# Side-chain swaps in a minibinder against the nas-9 peptidase domain

The binder covered a varied surface on the peptidase M12A domain of nas-9, a zinc metalloproteinase from Caenorhabditis elegans. That surface included a patch of aromatic and aliphatic side chains, a cluster of histidines and a largely polar loop.

Target sequence: SAVQKWDIWKPIQYTLDDSLEESDKKDIRDALHEISINTCILFRYNATPKGYHLNYMKVDSTTFCGLSYVGRTDPANPIYLSFQCGDNRGVAMHETMHALGVSHQHLRLDRDKYIKIDWSNIDPQHYDTFAISDAKLYTSYGTKYAYDSIMHYNAYLGAKDPNKPTMIPLVNPQENTPKLGQRAKLTRGDIRLLKKMYCR

Starting binder, 89 residues: NDDDELNPEQEEDFQNLKRIAKHMVKMQLQKVPELDSNEEKLASIDEKMDLVLSAFKEMLSIMGDEKVYRKFLKLMKKMKKEAIKKYVN

Backbone model:
């Protein structure tokens, strides 16, 4: 099951489901704009797309932030967002990055050089959430591990005890721990990854 | 089983997940009937159900609700069995 990239020789088409409010649509458009101004990737709204496209939809939930496939899917990529977790633009951007084929930072092949995982604080049924990505399906395109990536989870992902972290930075932990889980912006590392994936 | 019984808030969360999962599974399996052999159909169903489940794993880990997660996994297994029964003969 290889991760599929998009053909970007023309803009990636997207739809905005009727479930979205105008402020939700603005958050989505702002997320797409941030990606476009920093990379070669362009997006175009199309109410009735004929081929591959992103389909943004709302889920009314206080416990659910977002959901997306990783990589292009046939016939379309649904992207579900709640707009109830804060940093709504950033969550939209995070899920769009997934649809573009970007996986989580903590699943990189080199992750064990950068974080310690406390397996004793993770329920075994969640171990798959920490499974390192298959190198045949994913590559980091020569980018460095970035604690501040919009694709990195906070320190408590999958925690049995919510007061104990599951991921602890090994490099400069005092400096790098507060970077984990940010959803405010694309970072330099995120931008570089997208450029290497799509703009070369 | 009493361990899987959900309170109203958990039930609301589960129904949201169920609705989304049913939509995603329907779309992912739409081309399965077009495959030539039962072997291809089985492989496709297995692959597509895993794909759908993988999209949910991140969010389920964040929610941290073990009862909702267990019930969701049971739902995914049930949908896979139903798809096999429907398309593989």
């Amino acid at each position: 099951s290889a991760v599929q990239k998009w053909d970007i020789w023309k803009p990636i088409q997207y739809t905005l489901d009727d479930s979205l409010e105008e402020s939700d649509k603005k958050d989505i458009r702002d997320a797409l704009h941030e990606i476009s101004i920093n990379t070669c990737i362009l997006f175009r709204y199309n109410a009735t797309p004929k081929g591959y496209h992103l389909n943004y939809m709302k889920v009314d939930s206080t416990t659910f932030c977002g959901l997306s496939y990783v990589g292009r899917t046939d016939p379309a990529n649904p992207i579900y967002l709640s707009f109830q977790c804060g940093d709504n633009r950033g969550v939209a951007m995070h899920e769009t990055m997934h649809a573009l084929g970007v996986s989580h930072q903590h699943l990189r092949l080199d992750r064990d050089k950068y974080i310690k995982i406390d397996w004793s604080n993770i329920d075994p049924q969640h171990y798959d959430t920490f499974a390192i990505s298959d190198a045949k399906l994913y590559t980091s395109y020569g980018t460095k591990y970035a604690y501040d990536s919009i694709m990195h989870y906070n320190a408590y992902l999958g925690a049995k005890d919510p007061n104990k972290p599951t991921m602890i930075p090994l490099v400069n932990p005092q400096e790098n721990t507060p970077k984990l889980g940010q959803r405010a912006k694309l970072t330099r590392g995120d931008i570089r990854l997208l450029k290497k994936m799509y703009c070369r | 089983n009493d361990d899987d019984e959900l309170n109203p808030e958990q039930e609301e969360d589960f129904q949201n997940l169920k609705r989304i999962a049913k939509h995603m599974v329907k779309m992912q399996l739409q081309k399965v009937p077009e495959l030539d052999s039962n072997e291809e159909k089985l492989a496709s169903i297995d692959e597509k159900m895993d794909l759908v489940l993988s999209a949910f794993k991140e969010m389920l880990s964040i929610m941290g609700d073990e009862k909702v997660y267990r019930k969701f996994l049971k739902l995914m297994k049930k949908m896979k069995k139903e798809a096999i029964k429907k398309y593989v003969n």

Binder helices 1 and 2 lay against the patch, formed by target V59, F64, L67, Y69 and Y80. Helix 2 also reached target H94, H98 and H104, and shared the loop around target H126 with helix 3. Every structure and outcome here reflects a prediction model's view of the interface, and none was measured in a laboratory. Each mutant was compared with the parent sequence, meaning the best design up to that point.

## Mutant 1: M59N

Binder M59, in helix 2, rested against target F64. With asparagine in its place, the modelled interface deteriorated, and the swap was dropped. N59 contacted target L67 and S68 and hydrogen-bonded to the S68 backbone and H98, while the binder shifted and its M24 left target L67. These polar bonds apparently could not repay the lost packing.

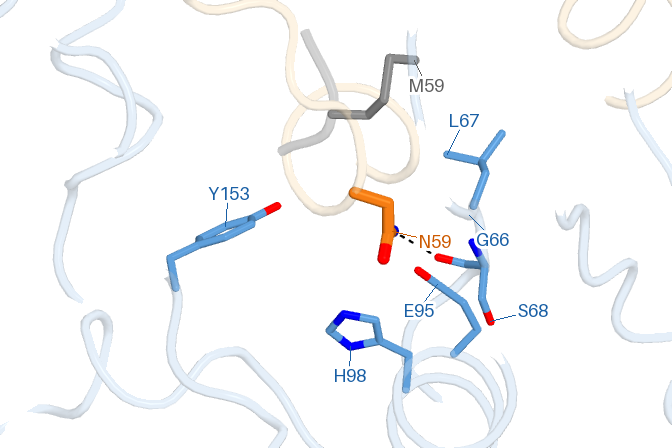
M59N with target G66, L67, S68, E95, H98 and Y153, the old binder laid onto the new pose (old side chain gray, new orange, target residues blue). Here and below, any dashes link polar atoms that lie close in one sampled model; some don't hold up in repeat predictions, and the text doesn't count them.

## Mutant 2: N16L

In helix 1, leucine replaced binder N16, which had touched target V59. The mutant came out ahead in the prediction and became the parent sequence. L16 kept V59 and also reached target F64. Leucine is close to asparagine in size but nonpolar, which probably suited these hydrophobic neighbours.

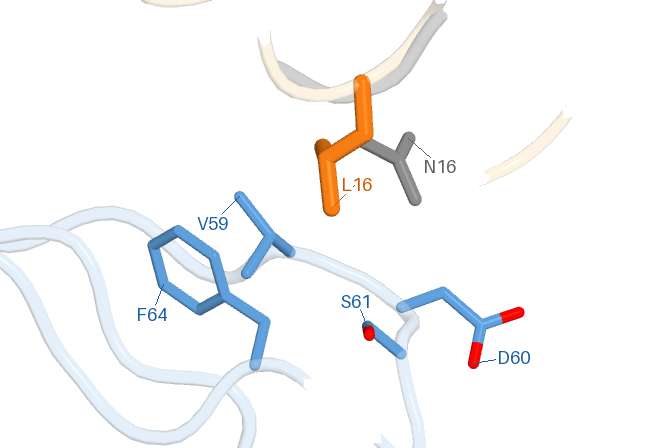
N16L beside target V59, D60, S61 and F64.

## Mutant 3: H23K/M27E

Two helix 1 residues changed together: H23, which hydrogen-bonded to target Y80, and M27, which lay on target P75. The pair scored below the parent sequence and was set aside. K23 only grazed target M57 and Y80, E27 stayed on P75, and binder K31 lost its salt bridge to target D74. A carboxylate may be a poor partner for a proline ring, although neither swap was tested alone.

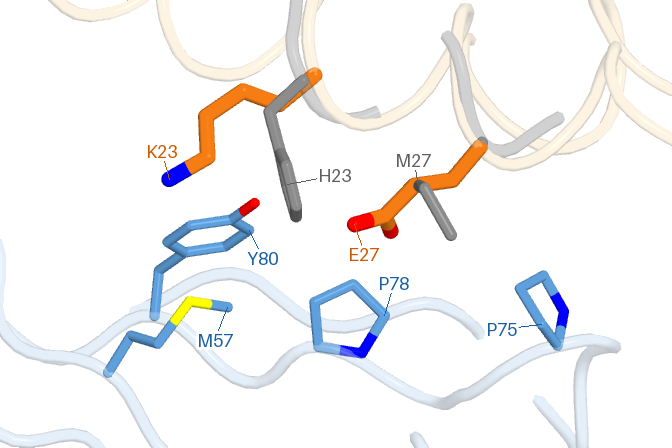
H23K/M27E with target M57, P75, P78 and Y80.

## Mutant 4: S61L/E66V

Binder S61 touched target T129, while binder E66 lay against target Q125, close to the like charge of D123. Swapping both was expected to help slightly, and both were carried forward. L61 spread across target H126, F130, L157 and G158, and V66 touched D123. The small gain could have come from broader packing, relief of repulsion or both.

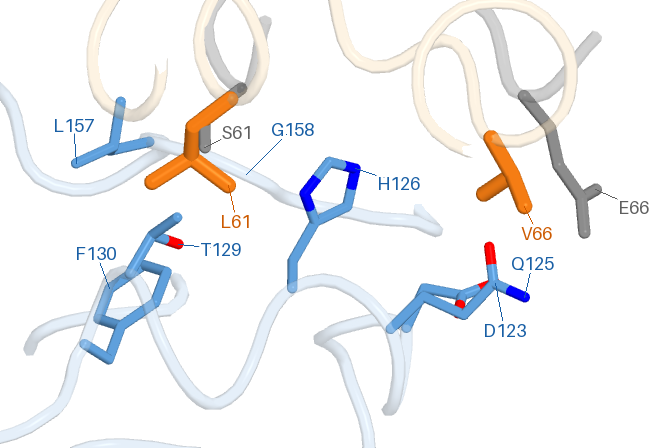
S61L/E66V among target D123, Q125, H126, T129, F130, L157 and G158.

## Mutant 5: M24K

Lysine replaced binder M24, which nestled among target L67, Y69 and Y80. This mutant fell far behind in the prediction and was discarded. The model could not place the binder reliably, so no new contacts could be assigned. The cost of burying a charge among hydrophobic side chains was a plausible cause.

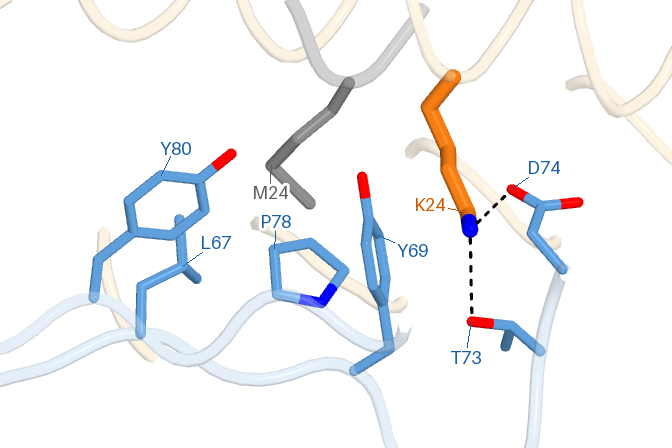
M24K with target L67, Y69, T73, D74, P78 and Y80.

## Mutant 6: L61A/Y69H

Binder L61 covered target H126, F130, L157 and G158, and the binder's own Y69 lay along target Q125 and H126, hydrogen-bonding to D128. Shrinking both left the prediction about level, so the parent sequence stayed. A61 touched target T129 and L157, while H69 kept the tyrosine's packing partners and bonded to H126. New contacts between binder K57 and target D128 may have helped offset the smaller side chains.

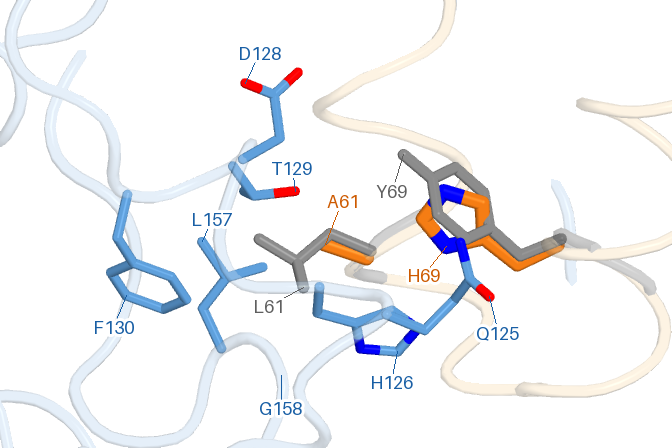
L61A/Y69H near target Q125, H126, D128, T129, F130, L157 and G158.

## Mutant 7: M24F/M63E

Two binder methionines were swapped: M24, against target L67, Y69 and Y80, and M63, against target T63. The modelled interface deteriorated sharply, and neither swap was kept. Yet F24 retained its partners and added target P78, while E63 added packing and a backbone hydrogen bond with target F64. Those contacts did not explain the drop. Elsewhere, binder Q28 and E58 lost hydrogen bonds to target Y69 and H94, respectively, perhaps reflecting strain from the rigid ring or the new charge.

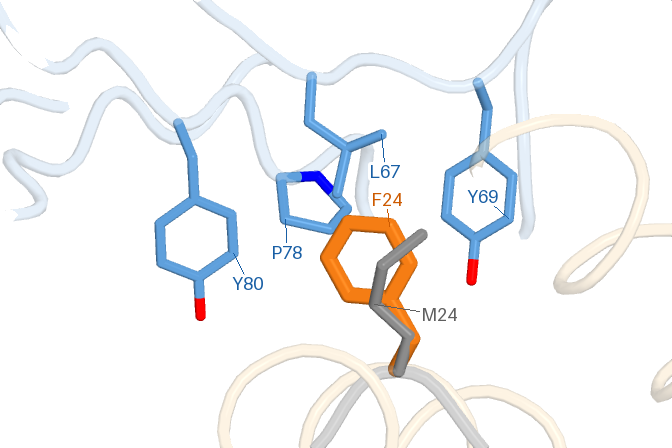
M24F with target L67, Y69, P78 and Y80.

## Mutant 8: M24S/M59Q

Serine replaced binder M24 in the hydrophobic patch, and glutamine replaced M59, then touching target F64 and C65. The mutant scored below the parent sequence, which was retained. S24 hydrogen-bonded to target Y69 and Y80 but no longer reached L67. Q59 stayed on F64 and bonded to the backbone of target T63 and C65. Lost nonpolar bulk at position 24 was a possible cause, though the pairing left this uncertain.

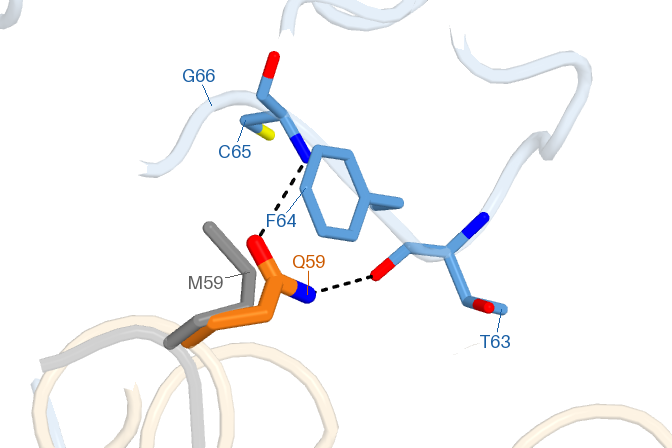
M59Q beside target T63, F64, C65 and G66.

## Mutant 9: H23K/Y69E

By now binder H23 only brushed target Y80, whereas binder Y69 still lay on target Q125 and H126 and bonded to D128. The double swap came out slightly ahead in the prediction and entered the parent sequence. K23 remained marginal to the interface, and E69 kept both packing partners while hydrogen-bonding to H126. Glutamate may have suited this polar loop, but histidine had made a similar bond in mutant 6 without a net gain, so the cause remained unclear.

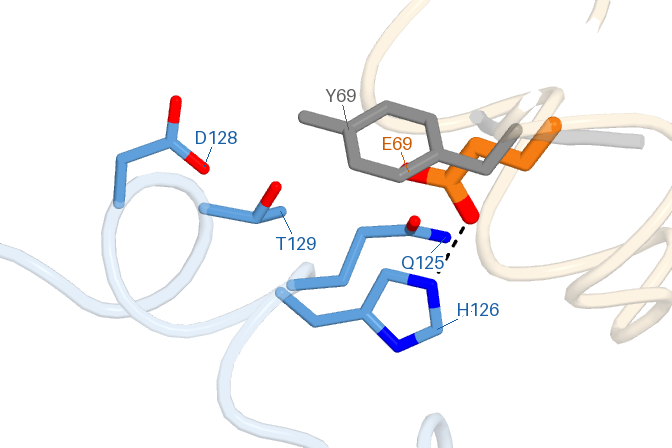
Binder Y69E with target Q125, H126, D128 and T129.

## Mutant 10: E58D/E69Y

Binder E58 hydrogen-bonded to target H94, H98 and H104. It was shortened to aspartate, while binder E69, bonded to target H126, returned to tyrosine. Together the swaps were expected to hurt, and they were not adopted. Among the clustered histidines, D58 bonded only to H104, and the restored tyrosine lacked the H126 bond. Aspartate, one methylene shorter, probably could not span the cluster, although the reversion may also have contributed.

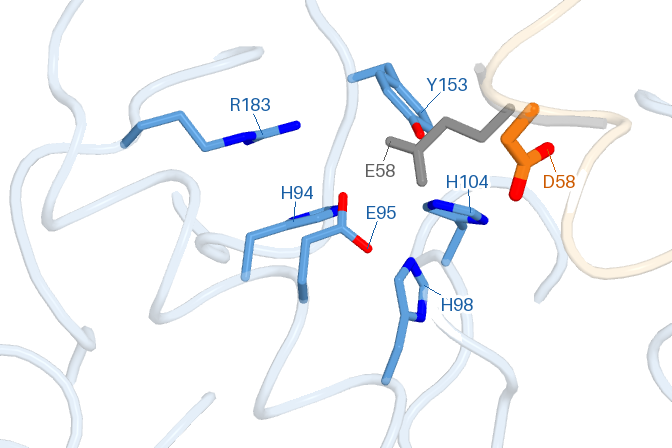
E58D with target H94, E95, H98, H104, Y153 and R183.

## Mutant 11: L61W/M63L

Binder L61 now sat among target H126, T129, F130, Y153 and L157, and binder M63 touched target T63. With tryptophan and leucine in their places, the design fell behind in the prediction and was dropped. W61 reached target H104, H106 and L107 but left H126 and F130, and L63 found no consistent partner. Binder K31 and K57 both lost their salt bridges, suggesting that the large ring, the lost T63 contact or both disturbed the wider fit.

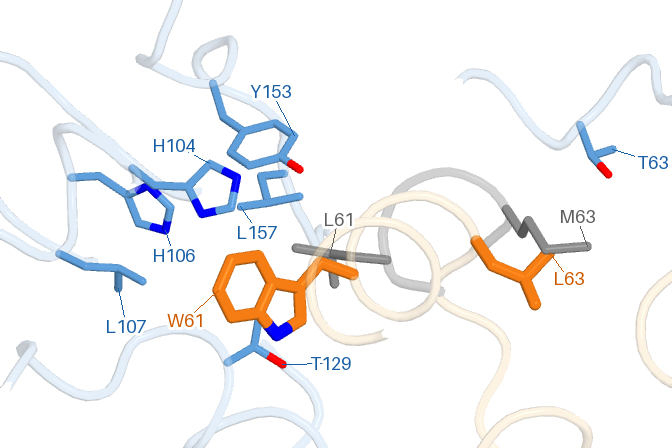
L61W/M63L with target T63, H104, H106, L107, T129, Y153 and L157.

## Mutant 12: M27Q/M59Q

Glutamine replaced both binder M27, on target P75, and M59, on target F64. The prediction hardly moved, and the parent sequence stood. Each glutamine preserved that packing and added hydrogen bonds to the target backbone, Q27 at D74 and A76, and Q59 at T63 and C65. Unlike asparagine, glutamine seemed long enough to stand in for M59, which pointed toward M24S as the liability in mutant 8.

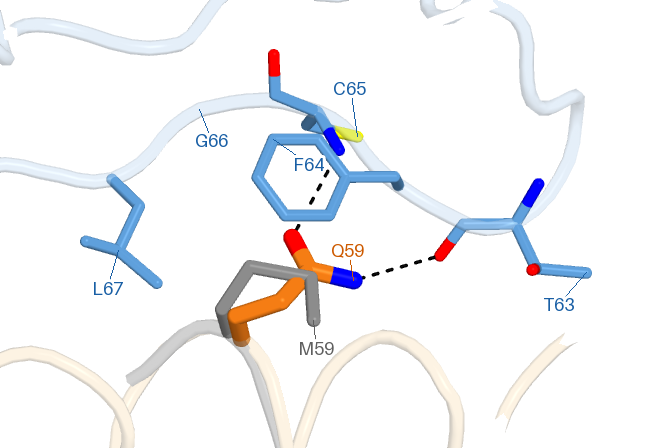
M59Q near target T63, F64, C65, G66 and L67.

## Mutant 13: K31H

Binder K31 formed a salt bridge with target D74. The histidine mutant scored about level with the parent sequence and was not carried forward. H31 made only glancing contact with D74, so this salt bridge probably contributed little on its own.

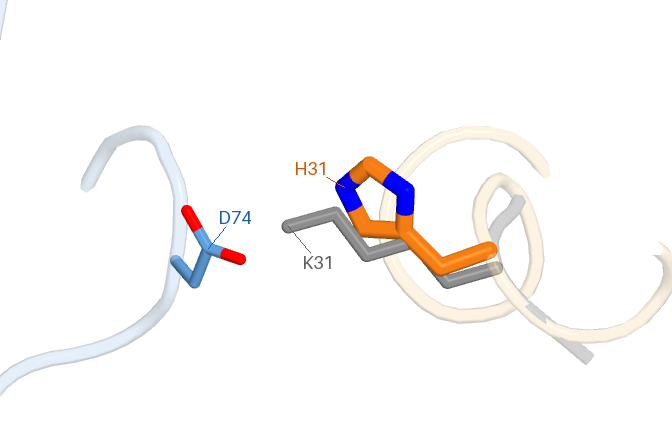
K31H beside target D74.

## Mutant 14: L17S/A55R

Binder L17 leaned on target F64, and binder A55 on target Y69. After both swaps, the mutant scored far below the parent sequence and was discarded. S17 had no stable target contact. R55 touched target Y69 and V70 and hydrogen-bonded to the S68 backbone and H98, while binder V52 lost target Y69 and binder E58 lost H94. Uncovering F64 and crowding the histidine cluster were both plausible causes.

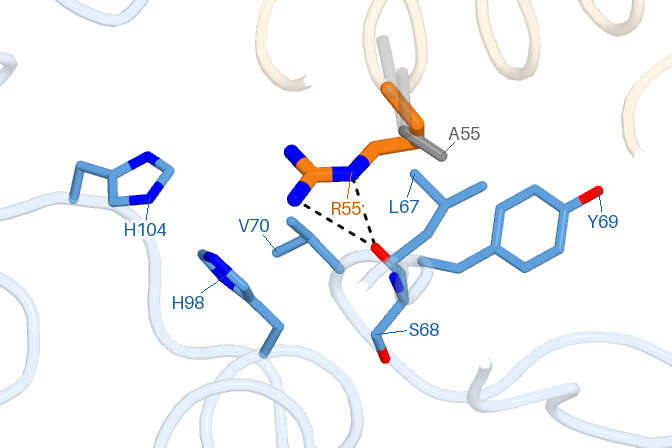
A55R with target L67, S68, Y69, V70, H98 and H104.

## The design carrying N16L/H23K/S61L/E66V/Y69E

Mutant 9, which inherited the swaps of mutants 2 and 4, was the best overall. It scored far above the starting binder, and its interface was predicted with confidence.

Final sequence: NDDDELNPEQEEDFQLLKRIAKKMVKMQLQKVPELDSNEEKLASIDEKMDLVLSAFKEMLLIMGDVKVERKFLKLMKKMKKEAIKKYVN

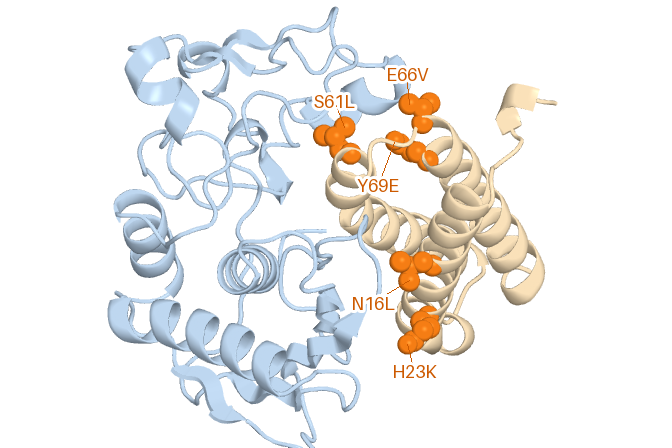
The whole final complex, with the target pale blue, the binder pale orange and side chains that differ from the start as orange spheres.

On this target, the predictions favored nonpolar cover for the hydrophobic patch: leucine at binder position 16 against target V59 and F64, and flexible methionine at 24 among target L67, Y69 and Y80. Binder position 59 appeared to need a side chain long enough to rest on F64. Less directly, paired swaps supported leucine at 17, small alanine at 55, an uncharged residue at 27, methionine at 63 and glutamate at 58 to span the histidines. Leucine at 61, valine at 66 and glutamate at 69 accompanied only slight gains around the polar loop.

The predictions disfavored lysine at binder position 24 and asparagine at 59, along with combinations that shrank or stiffened 24, shortened 58, or put very large residues at 55 or 61. Extra hydrogen bonds generally did not compensate for lost packing on the hydrophobic patch.